# Substitutions in an antibody Fv against a DUF551 protein

The target is a DUF551 domain-containing protein from Morganellaceae: MSQWIKYSEQKPEKEGVYLWRMDSKTVDGEKVIARKRMRTRGAGHQSVLSPEFDYWDGYKLHVPEGLEWMEDDKTKPEIDFTGCDDISKCPFCQKTPLLHAYSPFVLPSPRGLNTFNLKCCAWNGSPTYNDPRELIKRWNNAVSK

The starting Fv, numbered sequentially along each chain: VH: QVQLQESGPGLVKPSETLSLTCTVSGFSGFPNLIHWVRQAPGKGLEWLGVILGKELTDYNTPFTSRLTISVDTSKNQFSLKLSSVTAADTAVYYCARANINIIEHWGQGTLVTVSS VL: EIVLTQSPDFQSVTPKEKVTITCRASQSVSSNLHWYQQKPDQSPKLLIKHASTLVSGIPSRFSGSGSGTDFTLTINSLEAEDAATYYCQQSNDSPWTFGQGTKLEIK

This is the structural model for those sequences.
């Protein structure tokens, strides 16, 4: 039984924090799950219950296409990091780079995909990878002898 | 002590691919951080991209579809390829080596003119 | 993209004068701001790294200061060989960017 509800079919009826996801088009990716608030806001002459990540253009409220929601299950992770443990140490500082994930709800990306970056003393590239396992593989290969 | 030297054709026809190499000597540590920077005649410096070690690259946004930076690690030889060039790509091209996040050593530069 | 704006674009100066060049970033670059000197037909040469650290072999008349968004390169007593174009450059965020340059000429 699916707990995820399409926003286009049914919306949360109460203010509060919910789990949100949208169709993520990675090769092997899980959908990104985020905790965001439904709250009441002004929209023209009305008060409307809407997600905190909506956009009001002066005429219409917008939300991302393919949006789904469910009641907050506090056990669910927001981003799937399975298989992201084997990161080679930076050859310059000998520390493991930090894996940073950017949700499409926070950092806009084409088609609403998550992007990822590894950050360390010698590298802070653009967050353009859609699968953290691919980014880690490229990093490990780049710094291997 | 570290030396970088750019090489390649000085003249490239429009719509063709600009191809340069950069040979790095006087440094035996791996990995290298090699940046490419260009300067149009009478203009300022423009960062093109960087390669770390074998294959990790990052490119300036306008160049992501046209630019390829690669390396032959056995020769410490780095390559820049810029496809579909126009007169706007006429510039002196530099390769440069960074220490962590600081570009410390520059090649002498090579002028590439895009002209029919 | 972080835009670096230098001031002035050009300055004609007398030897022995103090010269100040500013660089303003469109957002914070912390201390990841560096200064380069470029003489005609030469490659850029690193002068100051991390806003204020003088590079070994660079004359002590050069100094740098600032953090965040506002940075200054100072030449305390200008020499004839300091006629060049000066660039600030940030390495805080990709893409790395340069200021538009400040050209110094000797009167």

Every structure and outcome here is a computational prediction, untested by experiment.

## Heavy Lys54Ser and Leu56Gly

The first mutant combines Lys54Ser and Leu56Gly in CDR-H2, and it ranks lower than the starting parent sequence. In the parent, heavy Lys54 rests against target Asn141 and hydrogen-bonds to Ser144, while heavy Leu56 covers target Trp123 and Trp139. Shortening both side chains probably gives up that coverage, but the mutant cannot be placed reliably on the target, and neither substitution can be blamed alone.

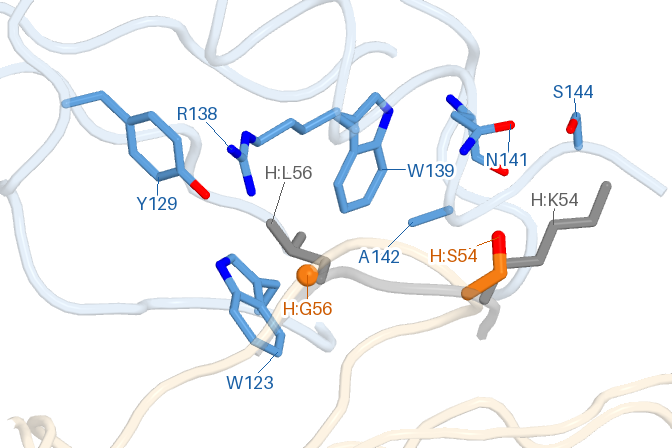
Heavy Lys54Ser and Leu56Gly are overlaid on the parent's pose near target Trp123, Trp139 and Asn141, with old side chains gray, new ones orange and target residues blue. Throughout, dashed lines are the polar contacts of just the one model drawn; some don't hold up in repeat predictions, and the text doesn't count them.

## Heavy Ile100Met

Ile100Met, in CDR-H3, brings a large predicted gain. Isoleucine touches target Phe92, Cys121 and Ala122; methionine keeps Phe92 and Cys121 and trades Ala122 for Cys93. Heavy Asn101 also gains a backbone hydrogen bond with target Cys121, and heavy Leu52 reaches target Val143. A flexible, unbranched side chain may let the loop settle better against this nonpolar patch. The mutant becomes the parent sequence.

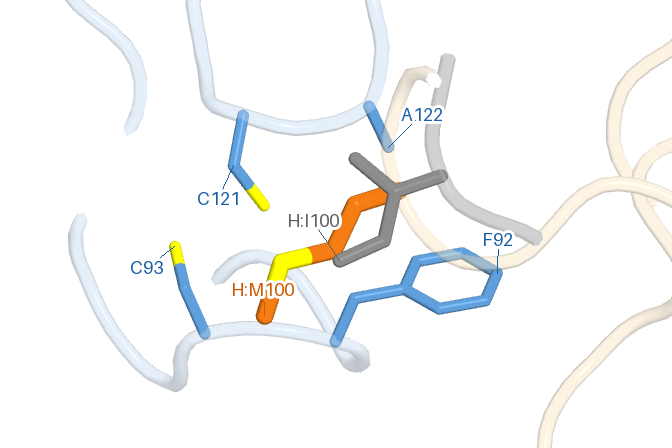
Heavy Ile100Met is shown with target Phe92, Cys93, Cys121 and Ala122.

## Heavy Leu52Ile

With Leu52Ile in CDR-H2, the Fv is expected to be a much weaker binder. Leucine spans target Trp123, Trp139 and Val143, whereas isoleucine meets only Trp123. Heavy Leu33 and Leu56 also lose contact with that tryptophan. The two isomers are similarly hydrophobic, so the likely problem is shape: isoleucine branches closer to the backbone. Leucine stays.

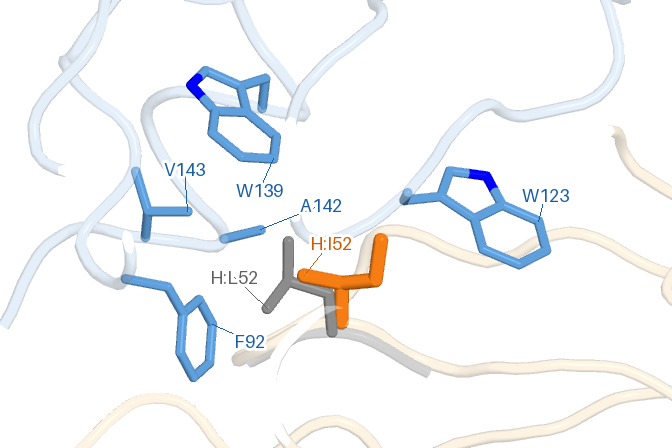
Heavy Leu52Ile appears beside target Trp123, Trp139 and Val143.

## Heavy Val50Ile and Leu52Val

Pairing Val50Ile with Leu52Val in CDR-H2 is far inferior by the score. Both original residues lie against target Trp123, and the mutant has no dependable pose to compare. Valine at heavy 52 branches early, as isoleucine does, which fits the same shape argument, although added bulk at heavy 50 could contribute.

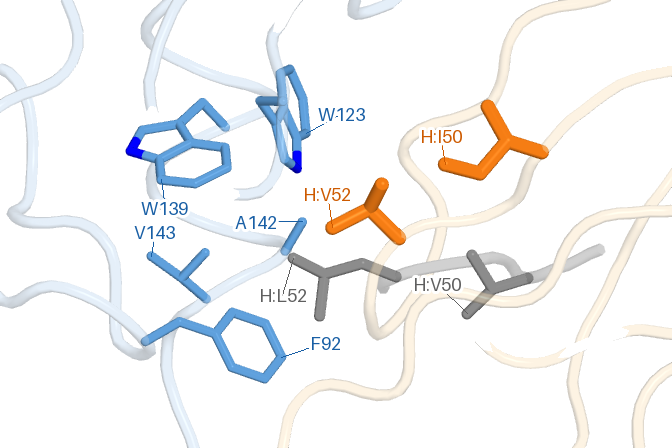
Heavy Val50Ile and Leu52Val are shown near target Phe92, Trp123 and Trp139.

## Heavy Lys54Asn

Lys54Asn alone produces a large predicted loss. In this parent the lysine lies along target Asn141. Asparagine is shorter and uncharged, so reach or charge may matter, but the mutant's placement is too uncertain to show which contacts change.

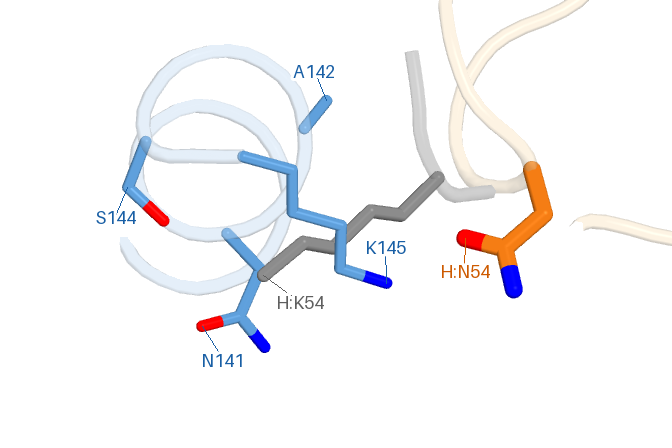
Heavy Lys54Asn is drawn with target Asn141, Ala142, Ser144 and Lys145.

## Heavy Pro31Val

The CDR-H1 mutant Pro31Val ranks lower than the parent sequence. Valine retains proline's contact with target Pro91 and adds Val143, so the contacts do not explain the drop. Proline remains.

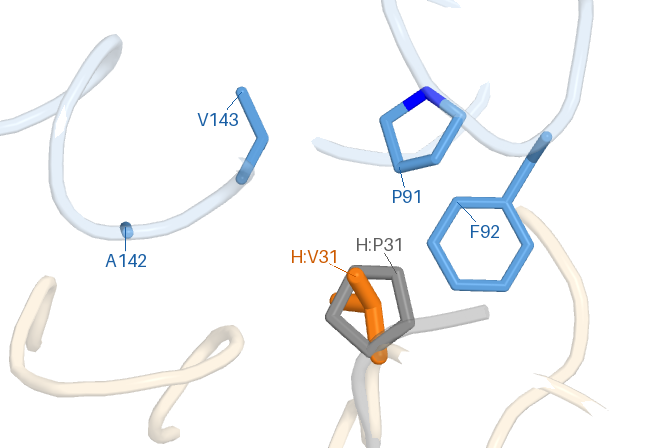
Heavy Pro31Val appears with target Pro91, Phe92 and Val143.

## Light Ser94His

Ser94His, in CDR-L3, is superior by the score. Serine only grazes target Asn124, Gly125 and Ser126. Histidine sits against Trp123, Asn124 and Gly125 in that loop, and its backbone hydrogen-bonds with the backbone of Asn124. The larger ring plausibly fills space that serine leaves open. Light Asp93 also gains a hydrogen bond to target Asn124 and heavy Leu52 reaches target Phe92, while heavy Lys54 leaves target Asn141. The substitution is carried forward.

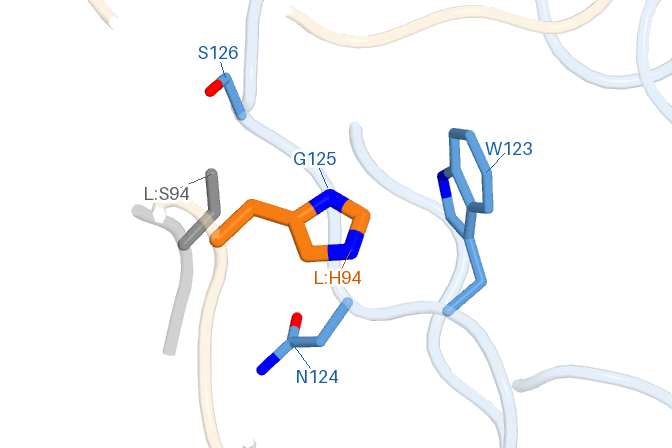
Light Ser94His is shown beside target Trp123, Asn124, Gly125 and Ser126.

## Heavy Lys54Asp

Reversing the charge with Lys54Asp is expected to make a weaker binder. Lysine now shares a backbone hydrogen bond with target Ala142 and also bonds to the backbone of Ser144 and Lys145. Aspartate merely brushes target Asn141, and heavy Phe30 shifts from target Val143, Ser144 and Lys145 to Phe92. A short carboxylate cannot donate hydrogen bonds to backbone carbonyls, which may loosen the hold on the target's C-terminal end. Lysine is retained.

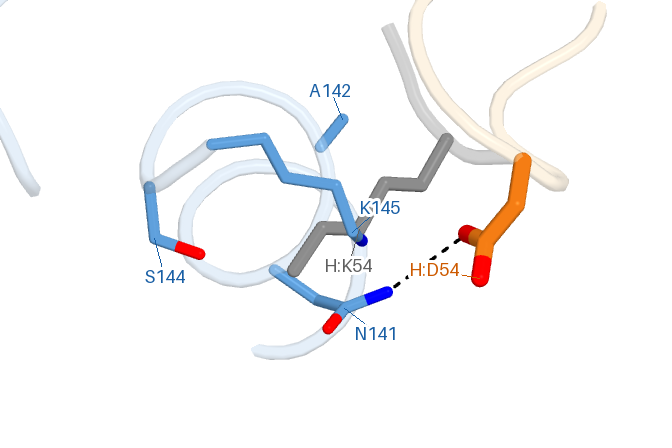
Heavy Lys54Asp appears near target Asn141, Ala142, Ser144 and Lys145.

## Heavy Leu33Gln and light His94Ser

Heavy Leu33Gln in CDR-H1, together with light His94Ser, ranks far lower. Leucine nestles against target Phe92 and Trp123; glutamine exchanges that packing for a hydrogen bond to the backbone of Ala122. Light Ser94 contacts target Gly125 and bonds to Ser126, but lacks histidine's hold on Trp123 and Asn124. Heavy Leu52 also loses target Phe92 and Val143. The reversion undoes an earlier gain, and a polar amide beside aromatic rings may add to the cost.

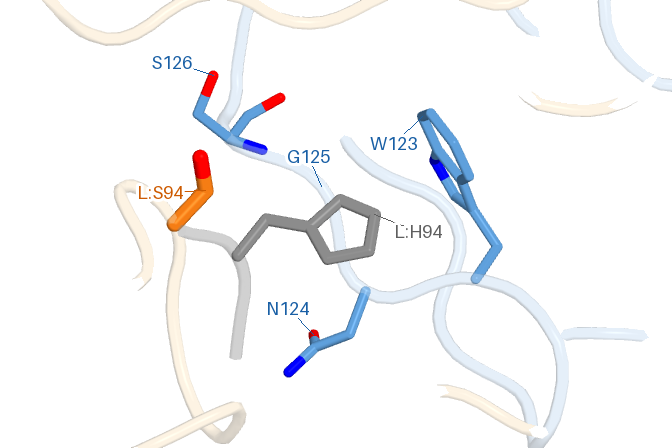
Light His94Ser is drawn with target Trp123, Asn124, Gly125 and Ser126.

## Heavy Leu33Met and Asp58Tyr

Combining Leu33Met with Asp58Tyr in CDR-H2 gives a large predicted loss. Methionine touches target Ala122 in place of Phe92 and Trp123. Tyrosine preserves aspartate's packing with target Trp123, Gly125 and Ser126 and still hydrogen-bonds to Ser126, but loses the bond to its backbone. Either change could be responsible, and neither is kept.

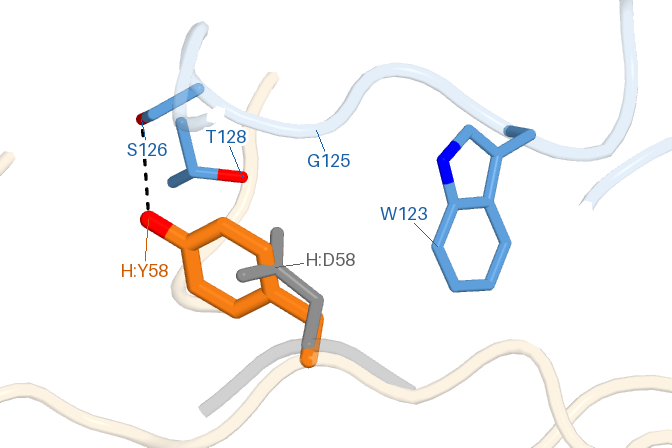
Heavy Asp58Tyr is shown with target Trp123, Gly125 and Ser126.

## Heavy Glu55Gly and light Asp93Asn

The mutant carrying heavy Glu55Gly in CDR-H2 and light Asp93Asn in CDR-L3 is expected to be a stronger binder. Glutamate's hydrogen bond to target Asn141 disappears, as does aspartate's to target Asn124, and the replacements make only glancing contact. Heavy Lys54 gains packing against target Ala142 but loses its bond to Lys145. These contacts offer no clear explanation; glycine's flexibility or the removal of negative charge might help. Both substitutions enter the parent sequence, their separate effects unknown.

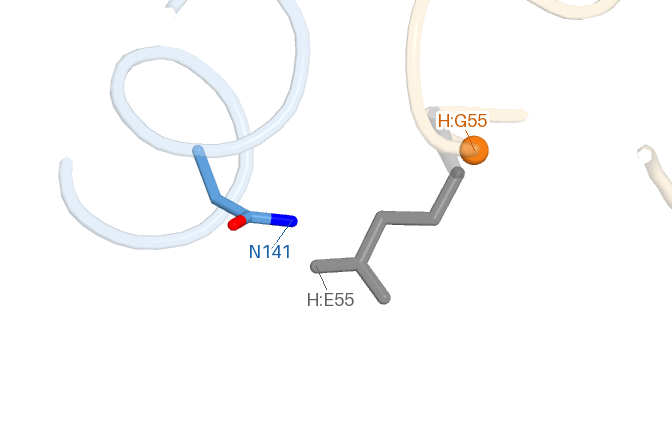
Heavy Glu55Gly appears beside target Asn141.

## Heavy Lys54Met

By the score, Lys54Met is far inferior to the new parent. Lysine lies against target Ala142 and hydrogen-bonds to the backbone there and at Ser144, while the mutant yields no trustworthy pose. Methionine offers similar length without the charged amine, suggesting that reach alone is insufficient.

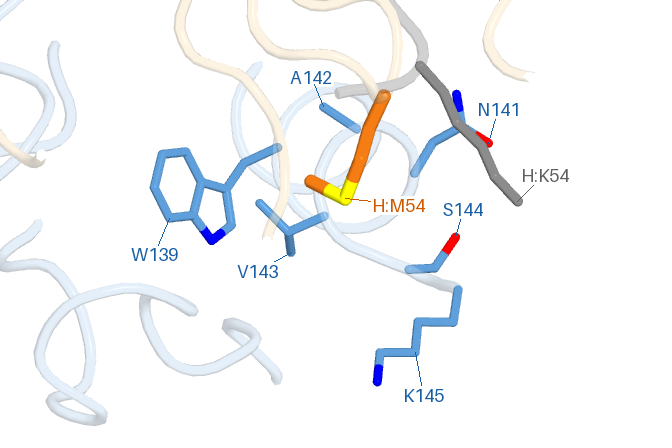
Heavy Lys54Met is overlaid on the parent's pose near target Ala142, Ser144 and Lys145.

## Heavy Leu33Phe and Leu52Tyr

Introducing aromatic rings through Leu33Phe and Leu52Tyr leads to a large predicted loss. Phenylalanine keeps target Phe92 and Trp123 and adds Ala122. Tyrosine keeps target Trp123, Trp139 and Val143 but loses Phe92. Meanwhile, heavy Phe30 comes away from target Val143, Ser144 and Lys145. Extra bulk at the center may disturb packing at the edge, so contacts near a substitution can tell only part of the story. Both leucines stay.

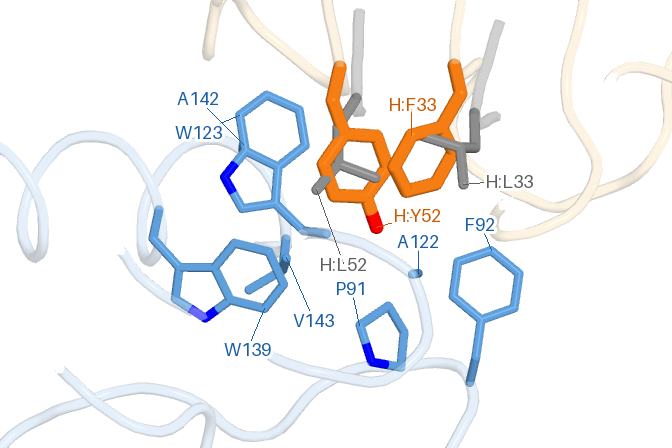
Heavy Leu33Phe and Leu52Tyr are shown among target Phe92, Trp123, Trp139 and Val143.

## Heavy Pro31Val in the current parent

This time Pro31Val ranks about level with the parent sequence. Valine keeps target Pro91 but loses proline's contact with Phe92, and heavy Lys54 switches a hydrogen bond from the backbone of target Ser144 to that of Lys145. Given its earlier loss, this substitution's cost apparently depends on the surrounding sequence. It is not adopted.

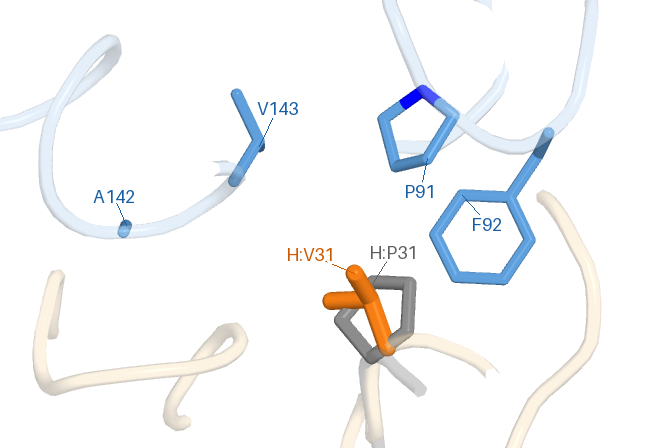
Heavy Pro31Val is drawn near target Pro91, Phe92 and Val143.

## Heavy Tyr59His

Tyr59His, in CDR-H2, leaves the score essentially unchanged. Either ring only skims target Ser126, consistent with a peripheral position. The parent keeps tyrosine.

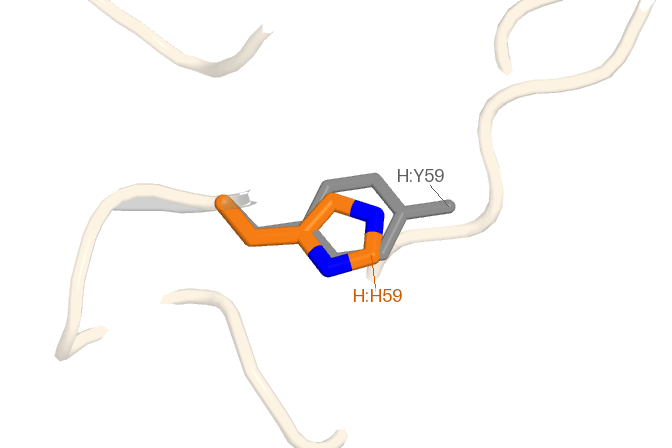
Heavy Tyr59His is shown with no target residue close enough to draw.

## The resulting design and the target's preferences

The best design carries heavy Glu55Gly and Ile100Met with light Asp93Asn and Ser94His, and it ranks far higher than the start, with a confidently predicted interface.

Its sequence: VH: QVQLQESGPGLVKPSETLSLTCTVSGFSGFPNLIHWVRQAPGKGLEWLGVILGKGLTDYNTPFTSRLTISVDTSKNQFSLKLSSVTAADTAVYYCARANMNIIEHWGQGTLVTVSS VL: EIVLTQSPDFQSVTPKEKVTITCRASQSVSSNLHWYQQKPDQSPKLLIKHASTLVSGIPSRFSGSGSGTDFTLTINSLEAEDAATYYCQQSNNHPWTFGQGTKLEIK

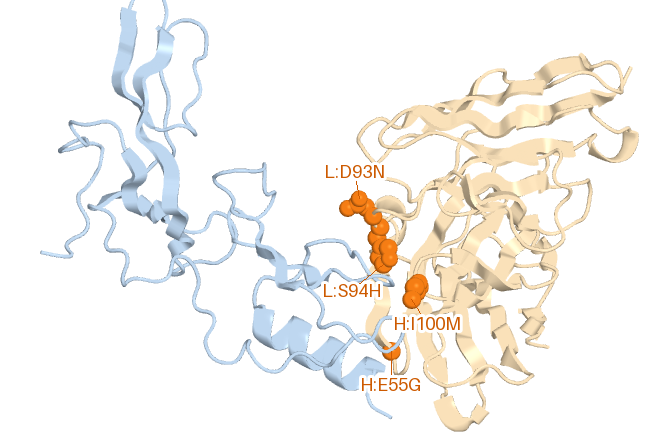
The whole final complex shows the target in pale blue and the binder in pale orange, with side chains that differ from the start as orange spheres.

The predictions favor a closely fitted aliphatic center over target Phe92, Trp123 and Trp139, supplied by heavy Leu33, Val50, Leu52 and Leu56. The clearest evidence is at heavy 52, where even leucine's isomer fares much worse. Next to this center, flexible heavy Met100 suits target Phe92, Cys93 and Cys121.

On one flank, the predictions favor a histidine ring at light 94 against target Trp123 through Gly125, with heavy Asp58 hydrogen-bonding to target Ser126. On the other, they favor a long, positive hydrogen-bond donor, heavy Lys54, near the target's C-terminal backbone. Heavy Phe30 covers that same tail, and heavy Pro31 rests on target Pro91 and Phe92. Acidic side chains at heavy 55 and light 93 appear dispensable.

The changes to avoid, by these predictions, are early branching at heavy 52 or 100 and neutral or acidic replacements for heavy Lys54. Polar or bulkier replacements for the central leucines also look unfavorable, although that evidence comes only from paired substitutions.